Researcher: A methionine sits between the paired cysteines of our target, a bacterial HMA domain-containing protein, and a nanobody is to cover the surface around it.

The target sequence is: MTKYTLVVDGMMCGMCESHVNDAVRKAFPVKKVTSSHSRKQTVVVAEEPIDEARLRQVIDATGYTVQSVSCEPYEKKGLFSWGK

The starting nanobody is: EVQLVESGGGLVQPGGSLRLSCAASGVTLRIVTQGWFRQAPGKGREFVATHLSLGGYERTNYADSVKGRFTISRDNAGNSVYLQMNSLRAEDTAVYYCLFILYDSSTGPRFNDYWGQGTQVTVSS

Modelled complex:
């Protein structure tokens, strides 16, 4: 799985967070998406890689600004993974 | 049902101007985003401009390629959004689509995108 961390400017409230999350869910087959206006951050987890340019474009359509995108491999971690 | 109709496209010479209009009918829900996207032949849909009004906050954004040349504006009473395009270039040639995002509170936070059918802008000498 791949985890995308986006810096998103202009979210000011919980409705702003829901707006971004809905836009991402509608555009991509994501496992998880969460947004925080206080952290200026949206985190997207997808099983298959998604096009970062398209991800930026989808969020731009909401009216918020993507300032950066980073990605990294993602592994599901639970409480029991700490005993490696 | 929500319908969006774009108008104002056409053929114009480089350096010319056009004003696009998008009128929405059937809008009974709160409008949170109004915007313009464009699609050139063989390319993906590209962001041009948005106006956001949500949670008491307003925000206007432009793609870098159009800043200083294009201006988005709106008529709240008429549920219309406009794009003034000045200093047009050949690379601005595309089908332009308007976008409205409406908020439906009836089932919790819910944002729905509505797109127009597009208007052709051709910049050619």

Numbering runs sequentially along each chain, without an antibody scheme. How do they meet?

Modeller: Every structure and outcome here is calculated, and none is measured. The binder's CDR3 lies along the target helix bearing that methionine, M15, and H19, D22 and K26. CDR2 and nearby framework residues cover target D60 to T65 and reach D9 to M12.

Researcher: What does the first round, V32I/T50S/L99F/F111Y, do?

Modeller: It brings a predicted gain and becomes the working design. Binder Y111 keeps the ring against target S18, H19 and D22 and adds a hydrogen bond to the M15 backbone. Binder S50 bonds to the target's D60 backbone, which threonine only grazed. F99 rests on target A61 as leucine did, and I32 still just brushes target H19. The new bonds may explain the gain, but no replacement is isolated.

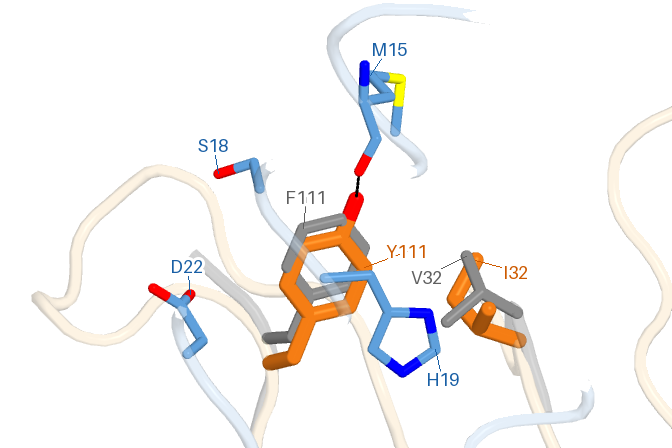
F111Y and V32I near target M15, S18, H19 and D22, with old side chains gray, new ones orange and target residues blue. Dashes in these pictures mark polar contacts in a single prediction; the text goes by what most predictions agree on, which may be fewer bonds.

Researcher: What about L52P/F99L?

Modeller: The calculation strongly disfavors it and finds no reliable pose. In the working design, L52 lies against target G63 and Y64, and F99 against A61. Leucine at 99 is compatible with the starting complex, so I suspect the proline, which shortens the side chain and constrains the CDR2 backbone.

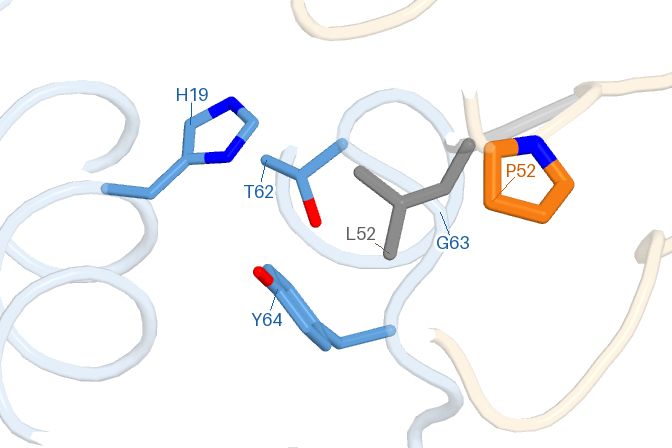
L52P, overlaid on the earlier pose, near target T62, G63 and Y64.

Researcher: And L52Q/F99Y/Y103L/R110K?

Modeller: A large predicted loss, with no trustworthy placement. Binder positions 52 and 99 both gain polar groups where they made nonpolar contacts, which could be costly if those groups lack partners. Y103 also gives up the ring that meets target M15, while R110 bonds to target D22 through its backbone, which lysine could retain.

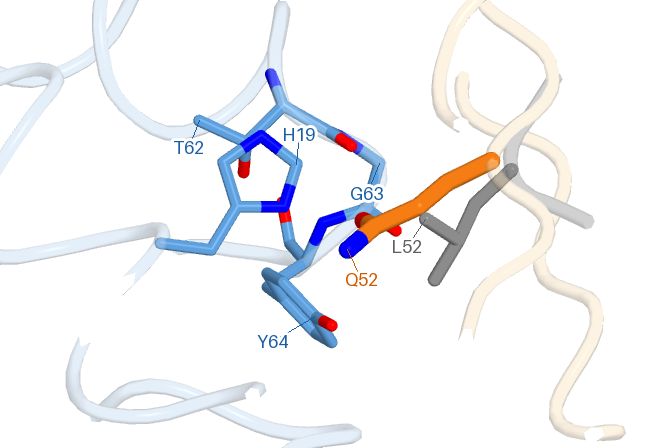
L52Q, overlaid on the earlier pose, beside target G63 and Y64.

Researcher: How does L52F/L54Y/Y111D fare?

Modeller: It is heavily disfavored, and the modelled complex is uncertain. Aspartate at binder 111 would remove the ring from the helix and put negative charge near target D22. Larger rings replacing L52, by target G63, and L54, by target M15, might also crowd the interface.

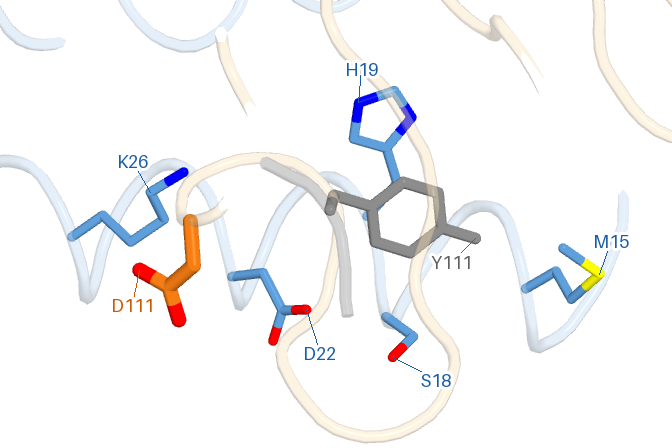
Y111D, overlaid on the earlier pose, near target M15, H19 and D22.

Researcher: Next is I32F/S50T/R59W.

Modeller: That gives a steep predicted loss and no dependable pose. In the working design, CDR2's R59 forms a salt bridge with target D9 and hydrogen bonds to T65 and the D9 and G63 backbones. Tryptophan has no charge and cannot reproduce that network, a plausible cause, although added bulk at binder 32 and 50 may contribute.

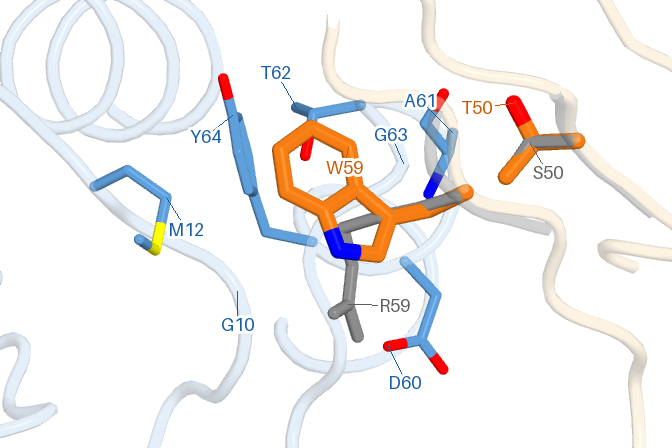
R59W and S50T, overlaid on the earlier pose, near target G10, D60 and G63.

Researcher: What happens with I32T/Y57T/Y103F?

Modeller: The calculation disfavors it. Binder Y57 lies against target M12 and bonds to the G10 backbone, whereas the shorter threonine holds no lasting contact. F103 still meets target M15 and T32 remains marginal, so the lost reach at 57 seems the likeliest cost, despite a new bond from binder N112 to target K26.

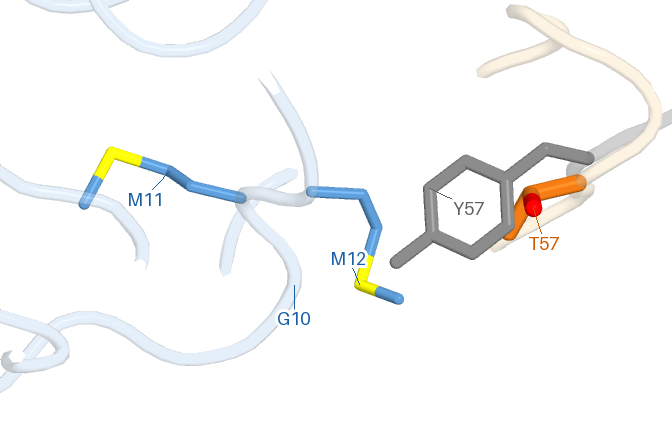
Y57T beside target G10, M11 and M12.

Researcher: And Y57D/F99L/P109G/Y111F?

Modeller: The predicted loss is large. Binder D57 scarcely reaches target M12, L99 leaves A61, and G109 lacks proline's contact with K26. Binder F111 stays on the helix but has no hydroxyl for the M15 backbone. Contacts thin out across the site, so the cost may be cumulative.

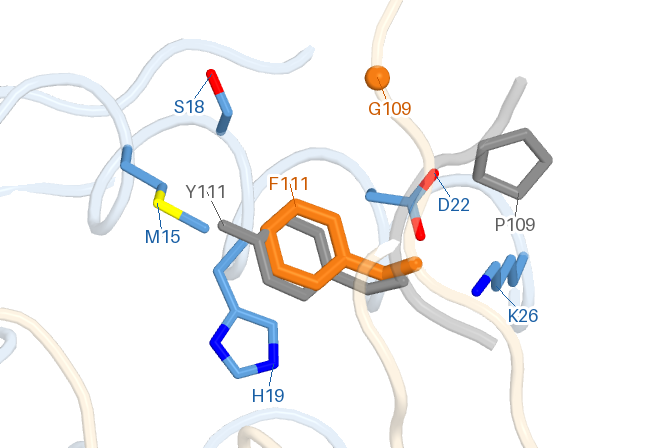
Y111F and P109G near target M15, H19, D22 and K26.

Researcher: What comes of T33Y/R59Y?

Modeller: It is strongly disfavored, with no credible docking. CDR1's small T33 fits against target T62 and bonds to its backbone, where tyrosine may be too big. Tyrosine at binder 59 also forfeits the charge pairing with target D9. Either could be responsible.

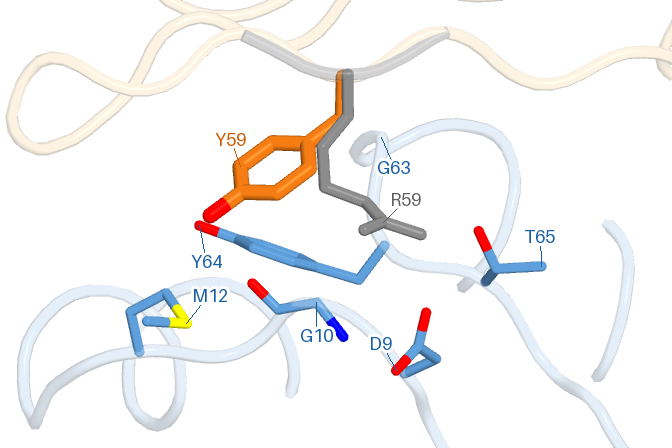
R59Y, overlaid on the earlier pose, near target D9, G63 and T65.

Researcher: How about Y103V/D113Q in CDR3?

Modeller: A predicted loss. Binder V103 still touches target M15, but Q113 gives up aspartate's salt bridge to target K26 and makes no steady contact instead. That vacancy, or the smaller side chain at 103, apparently outweighs a new bond from binder Y111 to target S18.

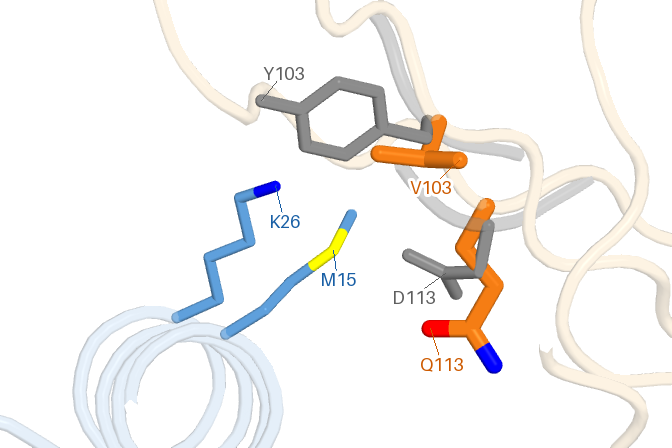
Y103V and D113Q with target M15 and K26.

Researcher: And S50T/S105K?

Modeller: This pair is disfavored by the calculation. Binder 105 has no stable target contact either way. T50 stays against target A61 but loses the bond to the D60 backbone, while binder R59 and N61 lose bonds to the target's D9 and G63 backbones, respectively. I infer that the extra methyl group disturbs a close fit.

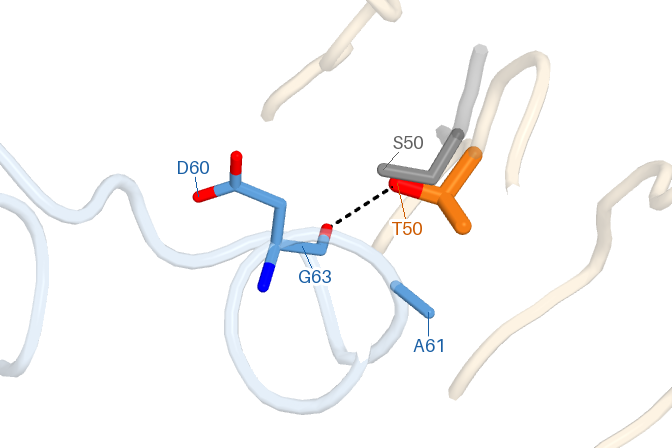
S50T beside target D60, A61 and G63.

Researcher: What does S50I/Y57F/F99M/D113N give?

Modeller: A severe predicted loss, leaving the pose unresolved. The binder sheds the hydroxyls that can bond to target D60 and G10, the ring over A61, and the charge facing K26. Their separate costs cannot be told apart.

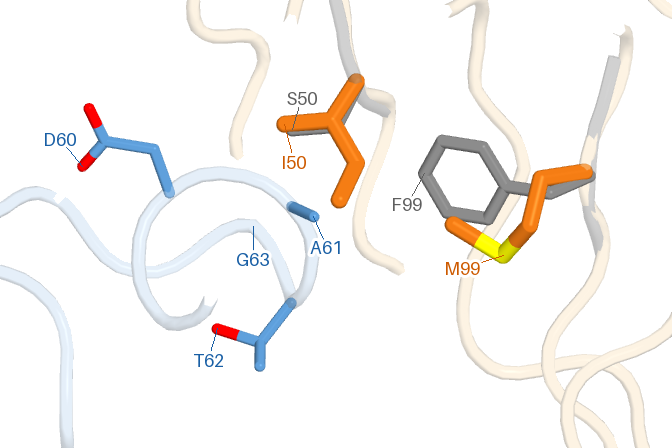
S50I and F99M, overlaid on the earlier pose, near target D60 and A61.

Researcher: Then R59G/F99Y/Y111M/D113V?

Modeller: The calculation goes heavily against it and settles on no clear arrangement. Glycine removes the side chain linking binder 59 to target D9 and T65, while M111 and V113 remove the ring and salt bridge along the helix. Both ends of the interface are probably weakened.

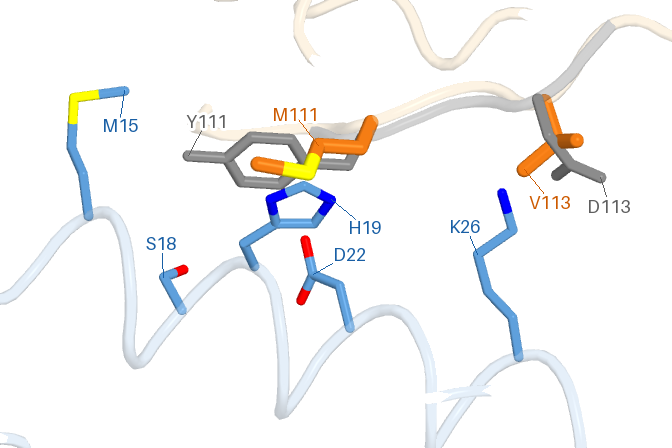
Y111M and D113V, overlaid on the earlier pose, near target H19, D22 and K26.

Researcher: Where does I32P/R59K/P109S land?

Modeller: It is a large predicted loss, without a convincing pose. Lysine keeps the charge at binder 59 but lacks arginine's broad, hydrogen-bonding head. That need not be the cause, since adding proline to CDR1 and removing it from CDR3, beside target K26, could reshape both loops.

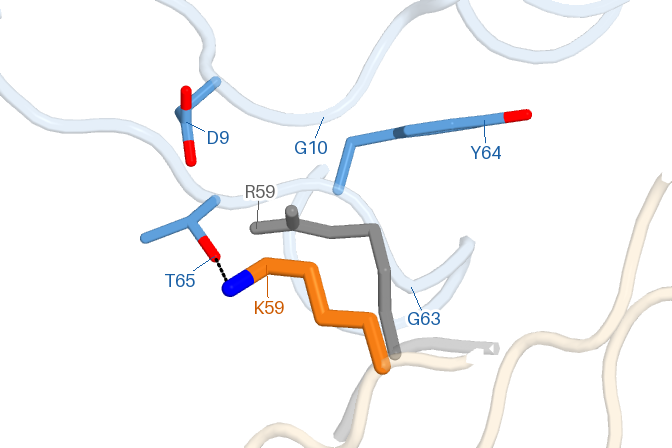
R59K near target D9, G63 and T65.

Researcher: And T33Y/S50T/P109T?

Modeller: Strongly disfavored, with the binder's placement in doubt. Binder 33 and 50 both grow where small side chains meet the backbone of target T62 and D60, so crowding is plausible even with R59 retained. Losing proline at 109 may also loosen CDR3.

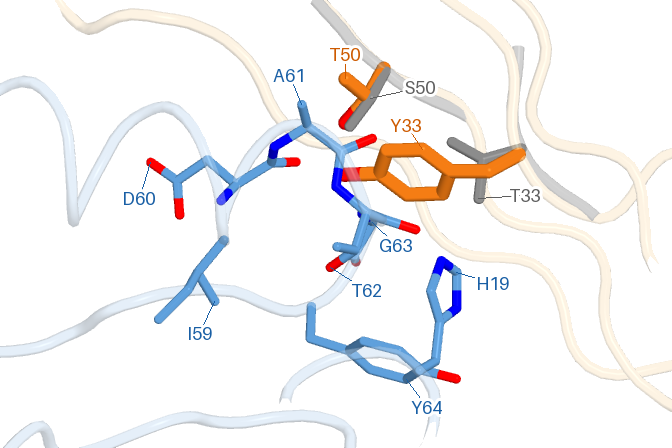
T33Y and S50T, overlaid on the earlier pose, near target D60, A61 and T62.

Researcher: What of Y57S/R110D/Y111R?

Modeller: The result is a large predicted loss and no well-defined complex. The binder gives up its rings against target M12 and the H19 helix, and D110 could bring negative charge close to target D22. Any of these might contribute.

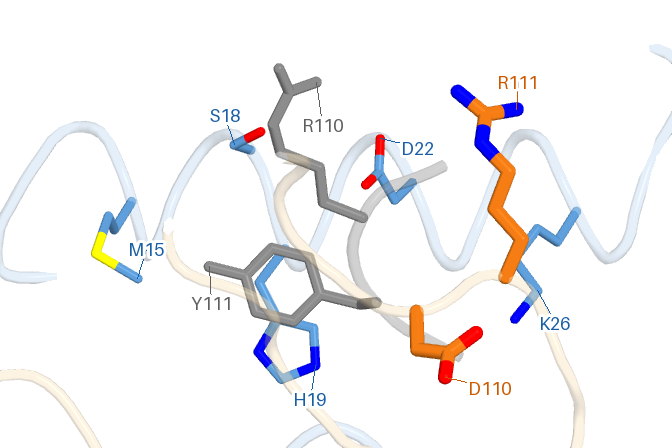
Y111R and R110D, overlaid on the earlier pose, near target H19, D22 and K26.

Researcher: How does I101T/D113F turn out?

Modeller: The calculation favors it, and it becomes the working design. Binder F113 trades the salt bridge for packing across target D22, A23 and K26, while T101 settles against target H19, which isoleucine only skimmed. Binder Y111 loses its backbone bond to K26. Lysine's long hydrocarbon stem can support a ring, and covering it may be worth more than an exposed charge pair, though T101 may share the credit.

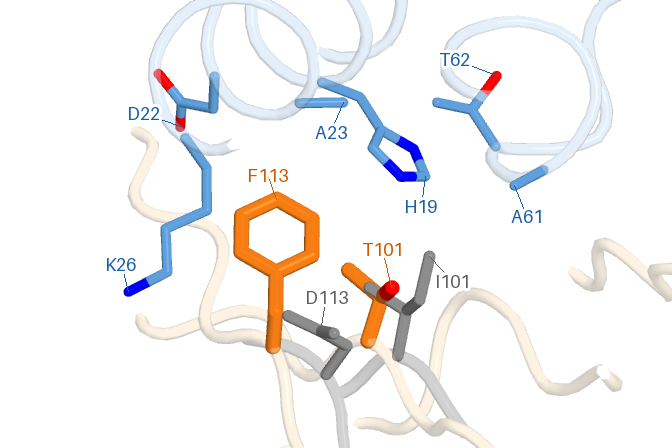
D113F and I101T near target H19, D22, A23 and K26.

Researcher: And L29S/Q34M/G108R?

Modeller: These yield a predicted gain and are carried into the working design. None of these binder positions, in CDR1 and CDR3, holds a steady target contact before or after, so the contacts do not explain it.

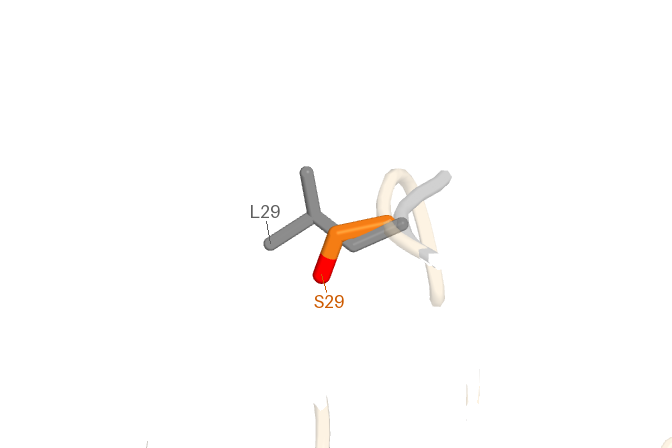
L29S, with no target residue close enough to draw.

Researcher: What does S50T/Y111F/F113D do?

Modeller: It produces a predicted loss. Binder D113 regains the salt bridge to target K26 but abandons the wider packing, and F111 loses the bond to the M15 backbone. T50 bonds to the target backbone at A61 instead of D60, while binder T33 and R59 lose packing on target T62 to Y64. This fits the earlier rounds without singling out one reversal.

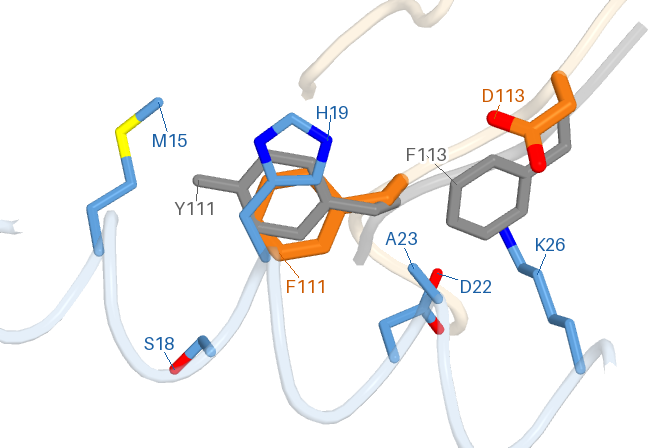
Y111F and F113D near target M15, D22, A23 and K26.

Researcher: Which design is best overall?

Modeller: The one combining V32I/T50S/L99F/F111Y, I101T/D113F and L29S/Q34M/G108R, a large predicted gain over the start with a confidently modelled interface.

Its sequence is: EVQLVESGGGLVQPGGSLRLSCAASGVTSRIITMGWFRQAPGKGREFVASHLSLGGYERTNYADSVKGRFTISRDNAGNSVYLQMNSLRAEDTAVYYCFFTLYDSSTRPRYNFYWGQGTQVTVSS

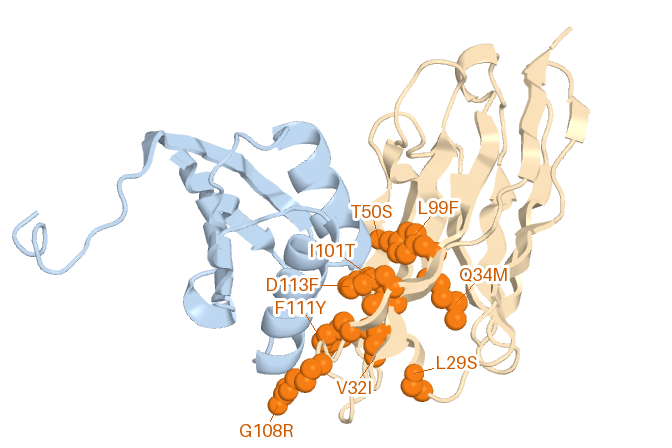
The final complex, target pale blue and binder pale orange, with side chains that differ from the start as orange spheres.

Researcher: So what does this target want from a binder?

Modeller: Along the target's M15 to K26 helix, the predictions favor aromatic cover: binder Y111, whose hydroxyl reaches the backbone, F113 over A23 and K26, and Y103 on M15, with a small T101 against H19. Against target D60 to T65, they favor compact hydrogen bonders at binder S50, T33 and N61, supported by nonpolar F37, F47, L52 and F99. Binder R59 supplies charge and reach toward target D9 and T65, and Y57 spans G10 and M12.

They disfavor designs that enlarge binder 33 or 50, shorten 57, replace L52 or R59, or remove the ring at 111. Because replacements always come in groups, each preference for a single position remains an inference.